# Fitting a helical minibinder to 7,8-dihydroneopterin aldolase

This site on 7,8-dihydroneopterin aldolase, from Gammaproteobacteria, poses a problem of mixed chemistry. Acidic side chains lie beside a nonpolar stretch of tryptophan, valine and proline, so a binder faces both groups that favor water and groups that avoid it. All structures and binding outcomes here are computed predictions, and none comes from an assay.

Target sequence: MDKVFIKGLEVDAVIGVYDWEKQVRQPLVFDLEMAWNIRVAAQTDDLMHALNYQAVAEFVERFVREQHFQLLESLLDRLADSLMQEFGMPWLSIQVEKPAVVPQARAVGLRIERGDEF

Starting minibinder, 67 residues: SRAQRRKLREIIELFRNLLEYRSRQIAAIEESGDTSPRARRKLAYYREQFEENAEIGARLIREVLAE

The predicted pose of the binder on its target:
Amino acid sequence: MDKVFIKGLEVDAVIGVYDWEKQVRQPLVFDLEMAWNIRVAAQTDDLMHALNYQAVAEFVERFVREQHFQLLESLLDRLADSLMQEFGMPWLSIQVEKPAVVPQARAVGLRIERGDEF
Amino acid sequence: SRAQRRKLREIIELFRNLLEYRSRQIAAIEESGDTSPRARRKLAYYREQFEENAEIGARLIREVLAE
Repeated sequence: MDKVFIKGLEVDAVIGVYDWEKQVRQPLVFDLEMAWNIRVAAQTDDLMHALNYQAVAEFVERFVREQHFQLLESLLDRLADSLMQEFGMPWLSIQVEKPAVVPQARAVGLRIERGDEF
Repeated sequence: SRAQRRKLREIIELFRNLLEYRSRQIAAIEESGDTSPRARRKLAYYREQFEENAEIGARLIREVLAE
């Protein structure tokens, strides 16, 4: 299945279980893969048939900035649902990394898949 | 108290990690040699975040110690 992707999308978010974490935004890095049949856009050379990855990136930024989460699990689950509802891709993979958490690691993170790859 | 010391340690560790991350963001741009307007805006943003993170961390530490 053809896929559109966004790699390395940085968004500062309020995330974490501790009360003092609510006073600071922590860096998160997202990687997205989205199933999208590109054939119609390719045959017509018409932007109206392409998945608008700029709009997807802006949606992710707003979603993450406007909501506070304790867990990466909750953030990703709700973000995936919202993206699929807004843009209509039949399949989506999201990876998030929280790079400031474990000193001996570059990042800790979570990756989810939603939908049918067909 | 024991609870206060644990809370203080957790705050210090979080903000130390944040400042280290912001330092790496800044260093990556400076070492790349990229002076484009986009790179300059990112650098200014990361420097602002470093200063803000340091100020918030210091304030939270003072608040815990004042309890």

At the start, the binder's first helix lies across target W20, V24, P27 and the loop carrying P99 and A100. Its second helix also meets target W20 and forms hydrogen bonds to the target's acidic pair, E10 and D12. Each trial alters the baseline, meaning the best design so far.

## The acidic strand and the nonpolar center

As a quick check, is Y45R in the binder's second helix a predicted gain, loss or wash?

Result: A wash. Binder Y45 hydrogen-bonds to target D12, whereas the arginine forms a salt bridge with target E10 and binder Q49 takes over at D12. One polar arrangement seems to replace another of similar worth, and the starting design remains the baseline.

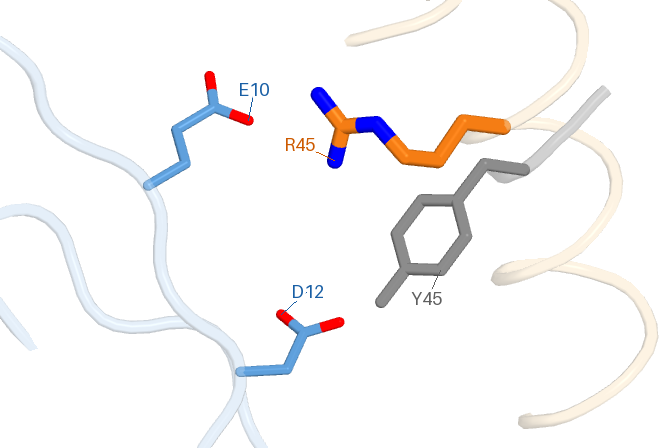
Binder Y45R beside target E10 and D12, with the old side chain in gray, the new one in orange and target residues in blue. Here and below, any dashes link polar atoms that lie close in one sampled model; only those that persist from model to model count as bonds in the text.

Are L18I and R22I, both in the first helix, expected to increase the binder's affinity for the target?

Result: No; a decrease is expected. Binder I18 rests against target Q26 and P27 as the leucine does, but I22 loses the arginine's salt bridge to target D12 and finds no lasting partner. That loss may contribute, as may the lower helix propensity of isoleucine, but the trial cannot separate the substitutions. Neither is kept.

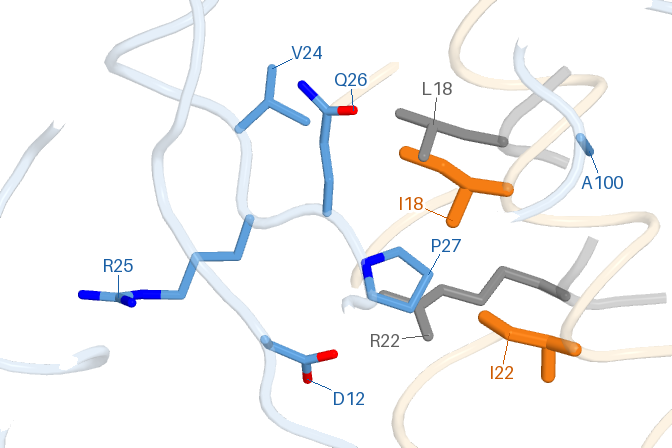
Binder L18I and R22I with target D12, Q26, P27 and their neighbors.

In which direction do L18W in the first helix and Y46H in the second push predicted binding?

Result: Steeply downward. In the baseline, binder L18 sits against target Q26 and P27, and binder Y46 hydrogen-bonds to target E10. The variant has no reliable placement on the target and is set aside. Tryptophan may be too bulky, or histidine too short to reach the acid, but there are no contacts to confirm either idea.

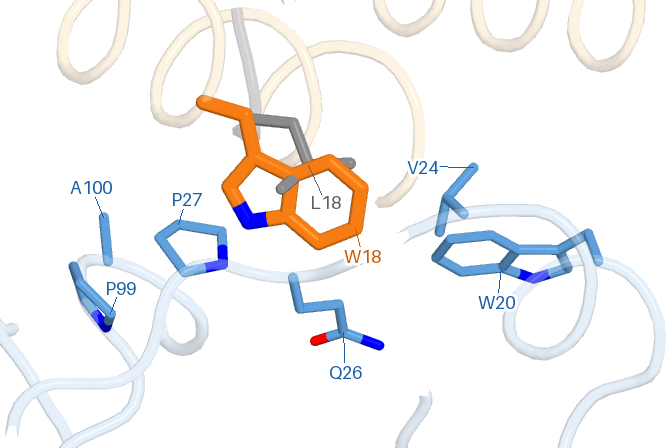
Binder L18W among target W20, V24, Q26 and P27.

Suppose the first helix carried L18Q and the second L60F. Would the binder be predicted to become poorer?

Result: Yes, poorer. Binder Q18 trades packing against target Q26 and P27 for a hydrogen bond to the backbone of target R25. Binder F60 spreads over target D19, W20 and Q23, while binder E10 and I11 lose touch with that tryptophan. The new contacts apparently do not repay the disturbed packing, and the pair is dropped.

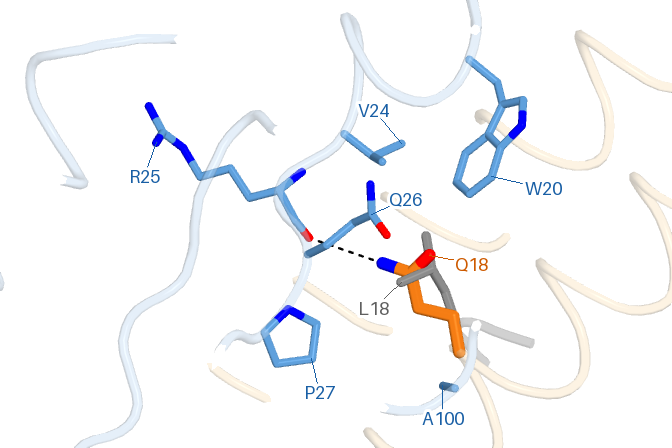
Binder L18Q near target R25, Q26 and P27.

## The rim and the tryptophan patch

Do R16Y in the first helix and N53T in the second add up to a predicted gain, loss or wash?

Result: A wash. Binder position 16 has no persistent contact with the target as either arginine or tyrosine. Binder N53 only grazes target V24 and R25, and the threonine only grazes V24. With so little contact before or after, there is probably little to win or lose, and the baseline stands.

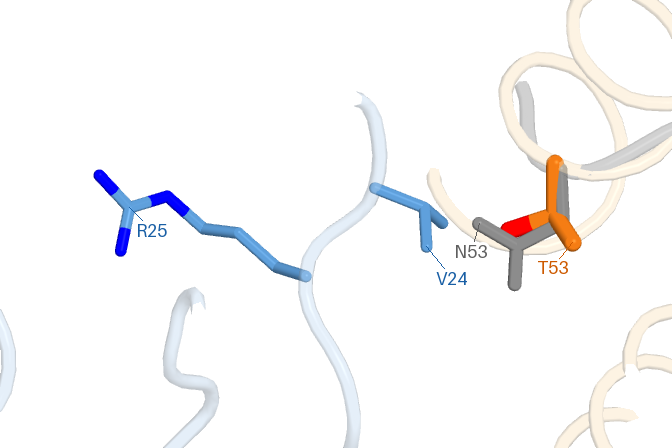
Binder N53T next to target V24 and R25.

Is N17D, in the first helix, expected to raise affinity?

Result: No; little change is expected. Binder N17 lies against target A100 and hydrogen-bonds to its backbone. Aspartate, which is similar in shape, keeps the packing but loses the bond, suggesting that this bond adds little. The baseline retains asparagine.

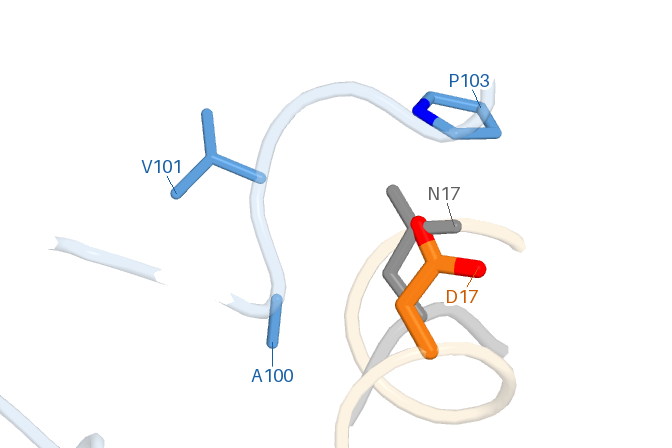
Binder N17D beside target A100, V101 and P103.

Which way does L60P, in the second helix, move modelled binding?

Result: Downward. Binder L60 leans on the ring of target W20, and with proline in its place the binder cannot be positioned with confidence. Proline lacks both leucine's reach and the backbone NH that a helix uses for hydrogen bonding, so it may harm packing and helix alike. Leucine stays.

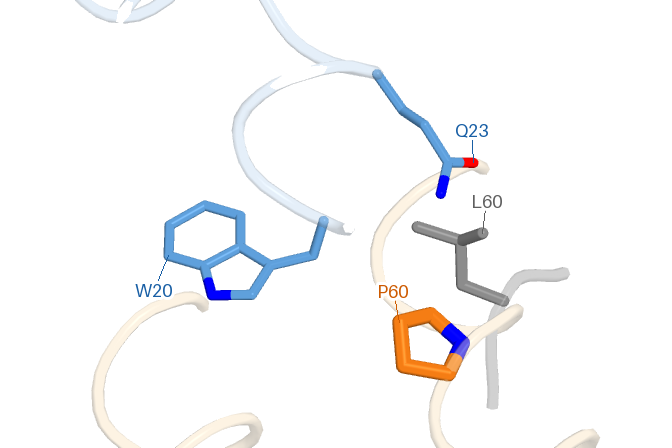
Binder L60P with target W20 and Q23.

## Around the target's glutamate and prolines

Suppose Q25K were present in the first helix. Would predicted binding be poorer?

Result: No, better. Binder Q25 hardly reaches target E10, while the longer, positively charged lysine forms a salt bridge with it. Binder L14 also gains contact with target E21. The new charge pair is the likeliest source of the improvement, and Q25K enters the baseline.

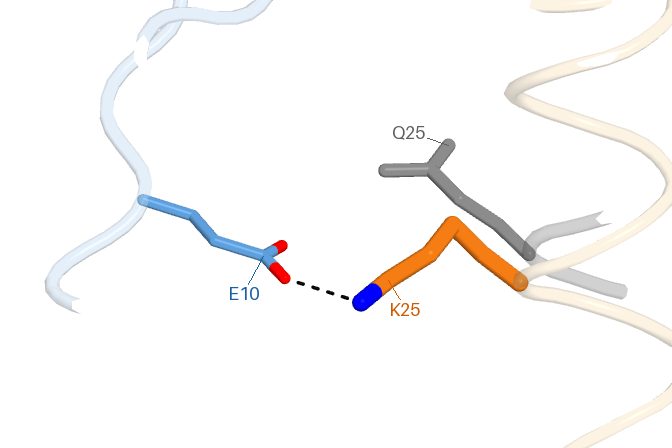
Binder Q25K and target E10.

What is the prediction for Y21K in the first helix: gain, loss or wash?

Result: A loss. In this baseline, binder Y21 covers target P27 and P99 and hydrogen-bonds to target E10. Lysine still touches the prolines but makes no such bond, and binder Y46 loses its own bond to that glutamate. Binder N17 also parts from target A100. An aromatic ring probably suits the proline surfaces better than a flexible charged chain, and tyrosine is retained.

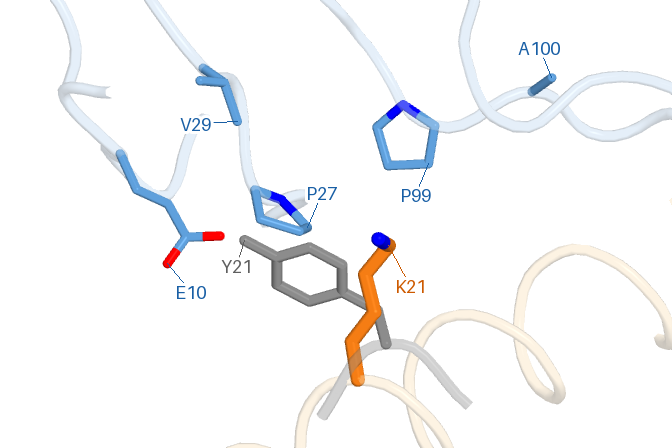
Binder Y21K among target E10, P27 and P99.

Should Y21M in the first helix, together with Y45K in the second, be expected to increase affinity?

Result: No; a large decrease is expected. The pair removes the binder tyrosine that spans target E10, P27 and P99, along with the one that bonds to target D12. No dependable bound arrangement emerges, and the baseline is unchanged. The result fits a need for the ring at binder position 21, though Y45K may share the blame.

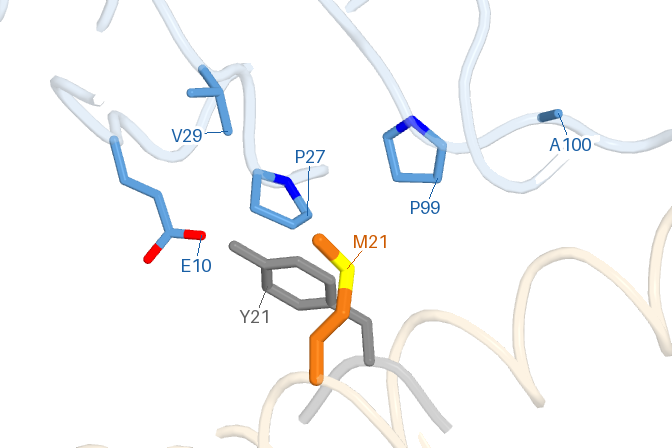
Binder Y21M with target E10, P27, P99 and nearby residues.

## Across the tryptophan patch and the acidic strand

In which direction is binding predicted to move with L14G in the first helix and Y45R in the second?

Result: Upward. Binder L14 contacts target E21 and Q26, whereas glycine merely brushes target W20. Binder R45 gives up the tyrosine's bond to target D12 and has no stable partner in this model. Elsewhere, binder F15 gains contact with target W20 as binder K7 and E10 leave it, the latter for target Y18. Binder N17 moves its backbone partner from target A100 to V101.

Removing the leucine may let the helix settle differently. Y45R alone is neutral in the starting design, but that is a different background, so the credit remains with the pair. Both are carried forward.

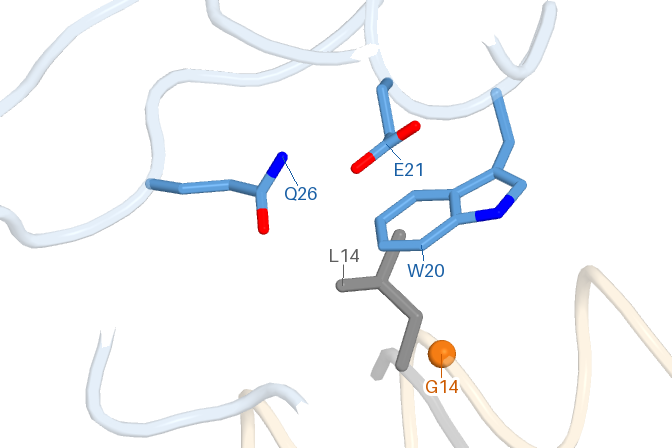
Binder L14G near target W20, E21 and Q26.

If the second helix carried Q49K, would the binder be expected to bind less well?

Result: No, about as well as before. Binder Q49 hydrogen-bonds to target D12, and lysine makes only glancing contact there despite its complementary charge. Binder L18 meanwhile shifts from target P27 toward W20, V24 and Q26. These changes may offset one another, and the substitution is not adopted.

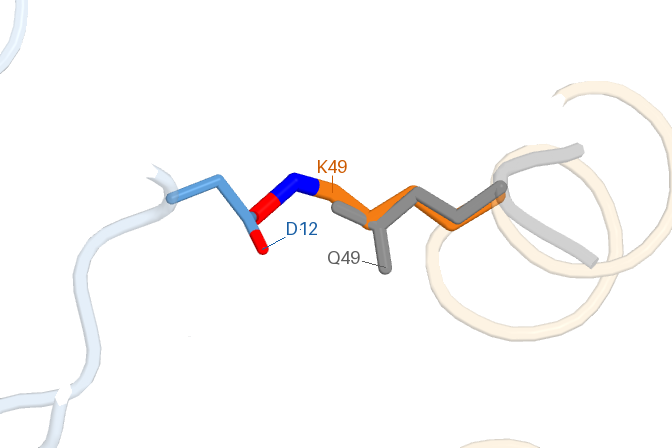
Binder Q49K and target D12.

A quick check on K25G in the first helix: predicted gain, loss or wash?

Result: A wash. Glycine erases the salt bridge from binder K25 to target E10, but binder R22 and Y21 now engage that glutamate. Binder R45 also pairs with target D12 as binder Q49 lets go. Such cover from neighbors may explain why a lysine that helps an earlier design is dispensable here. The baseline keeps K25.

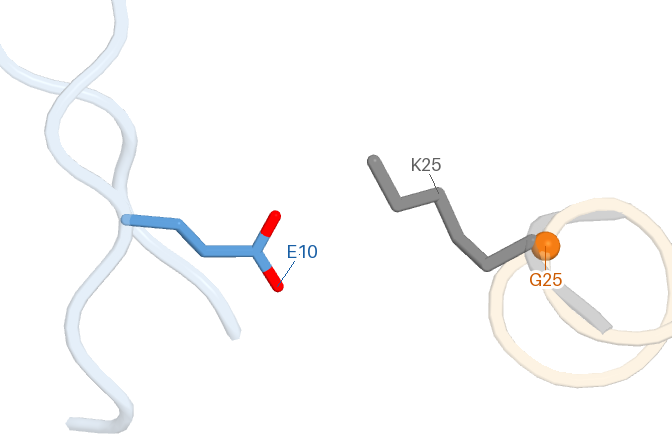
Binder K25G beside target E10.

## The nonpolar center and its flanks

Is R22W, in the first helix, expected to increase affinity?

Result: Yes, an increase is expected. Binder R22 forms a salt bridge with target D12, bonds to the backbone of target R25 and touches target P27. Tryptophan keeps only the proline contact, and binder Q49 also loses its bond to target D12. However, binder L18 gains packing against target W20, V24 and Q26. A broad ring on proline, with closer nonpolar packing nearby, plausibly outweighs the lost polar contacts. R22W joins the baseline.

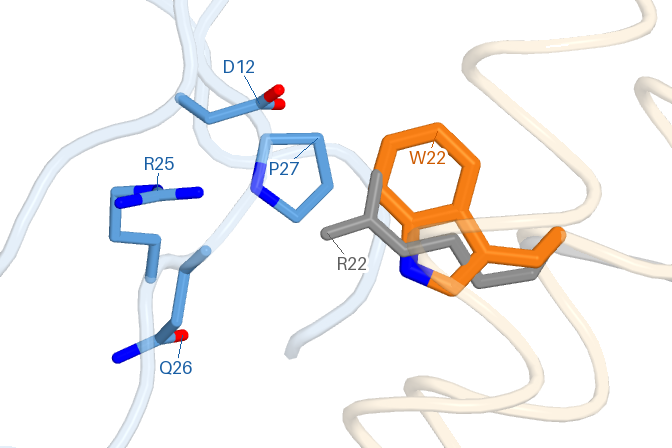
Binder R22W among target D12, R25, Q26 and P27.

Where do F15Y in the first helix and N53R in the second push computed binding?

Result: Far downward. Binder Y15 meets target W20 and V24 as phenylalanine does. Binder R53 turns a marginal contact into a salt bridge with target D12, packing against target V24 and a bond to the backbone of target R25. Yet binder I11 and L18 both come away from target W20, and L18 also leaves target Q26. The added polar contacts may come at the cost of more valuable packing, and neither substitution is kept.

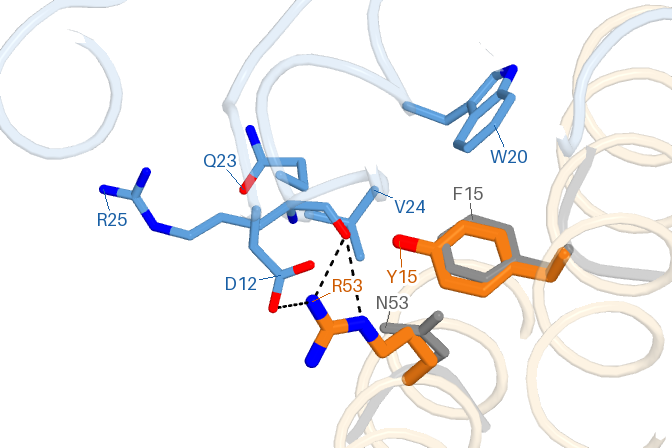
Binder F15Y and N53R with target D12, W20, V24 and R25.

Suppose the binder's first helix carried E10L and N17V. Would modelled binding suffer?

Result: No, it stays about the same. Leucine at binder position 10 touches target Y18, just as glutamate does. Binder V17 cannot make the asparagine's bond to the backbone of target V101, but it nestles against target A100, V101 and P103. This loop seems to accept packing in place of a hydrogen bond. The baseline stands.

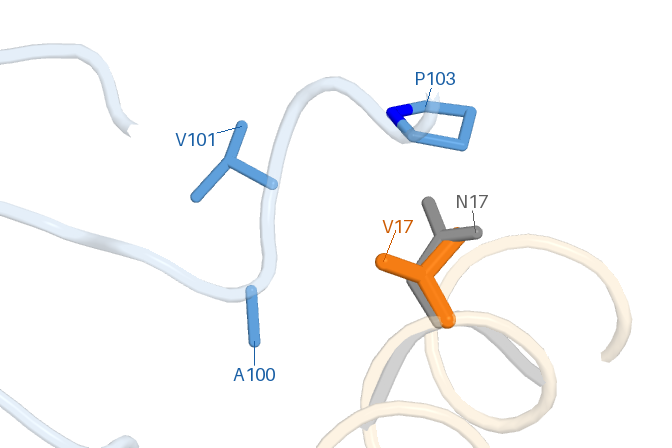
Binder N17V alongside target A100, V101 and P103.

Are K25R in the first helix and R59E in the second a predicted gain, loss or wash?

Result: A wash. Arginine at binder position 25 preserves the salt bridge to target E10. Binder R59 only skims target Q23 in this baseline, and glutamate there makes no lasting contact. Conserving one charge and reversing a peripheral one appears to matter little, so neither is adopted.

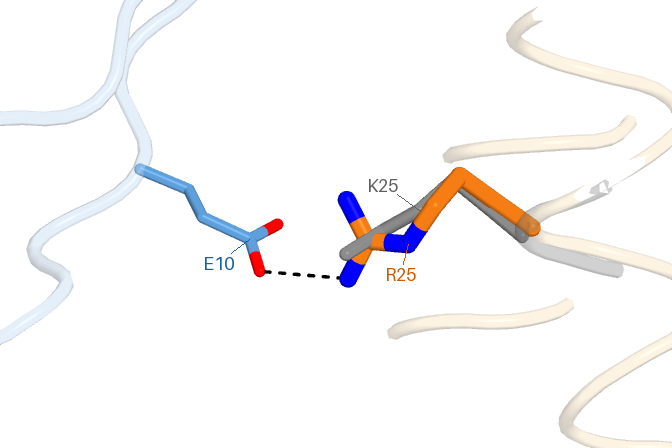
Binder K25R and target E10.

Is higher affinity expected from F15Y and R24E, both in the first helix?

Result: No; a large decrease is expected. Binder Y15 stays against target W20 and V24 and adds a hydrogen bond to the W20 backbone. Binder E24 loses the arginine's faint contact with target P99, and binder N17 separates from target P103. These modest changes do not explain so large a drop. Burying a hydroxyl may be costly, as may adding negative charge near an acidic site. The pair is discarded.

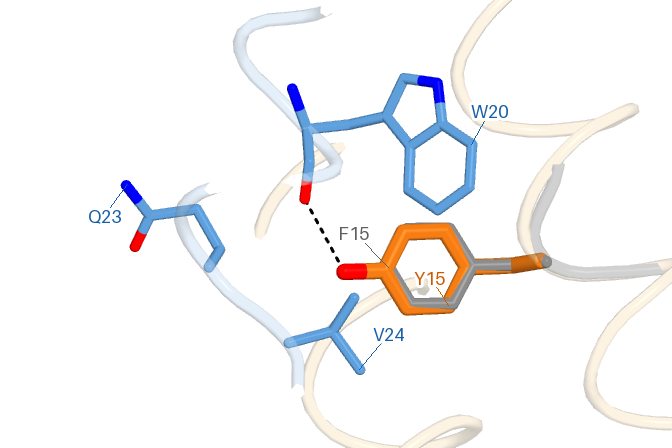
Binder F15Y beside target W20, Q23 and V24.

## The interface as a whole

The best design overall carries L14G, R22W, Q25K and Y45R. It is predicted to bind far better than the starting design, and its interface is modelled with confidence.

Final sequence: SRAQRRKLREIIEGFRNLLEYWSRKIAAIEESGDTSPRARRKLARYREQFEENAEIGARLIREVLAE

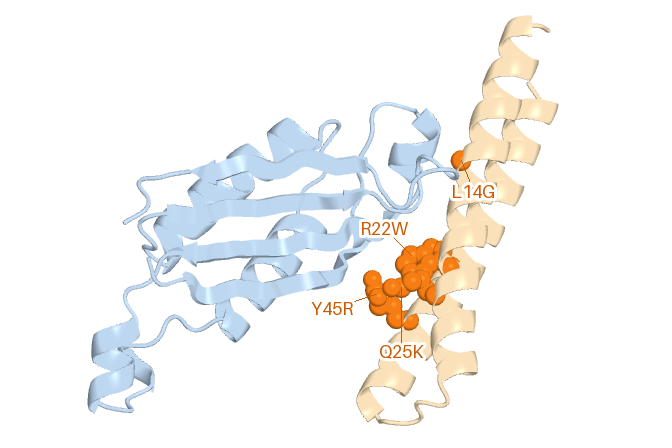
The whole final complex, with the target in pale blue, the binder in pale orange and the side chains that differ from the start as orange spheres.

What does this target want from a binder? The predictions favor a continuous nonpolar face. Binder I11, F15, L18 and L60 gather around target W20, with F15 and L18 also covering target V24. Aromatic rings at binder positions 21 and 22 lie against target P27, and Y21 extends to target P99 and A100. Glycine at binder position 14 is favored, at least alongside R45.

Opposite target E10 and D12, the predictions favor positive charges and hydrogen-bond donors, supplied in the final model by binder K25, R45 and Y46. Individual salt bridges appear replaceable when neighbors can step in. Binder position 17 is also tolerant, accepting asparagine, aspartate or valine against the target's loop.

The predictions argue against proline at binder position 60 and against giving up the ring at position 21. They also urge caution over replacing binder L18 or adding a hydroxyl to F15: every such variant fares worse, although each carries a second substitution. Extra polar contacts appear to be a poor bargain when they loosen the packing around target W20.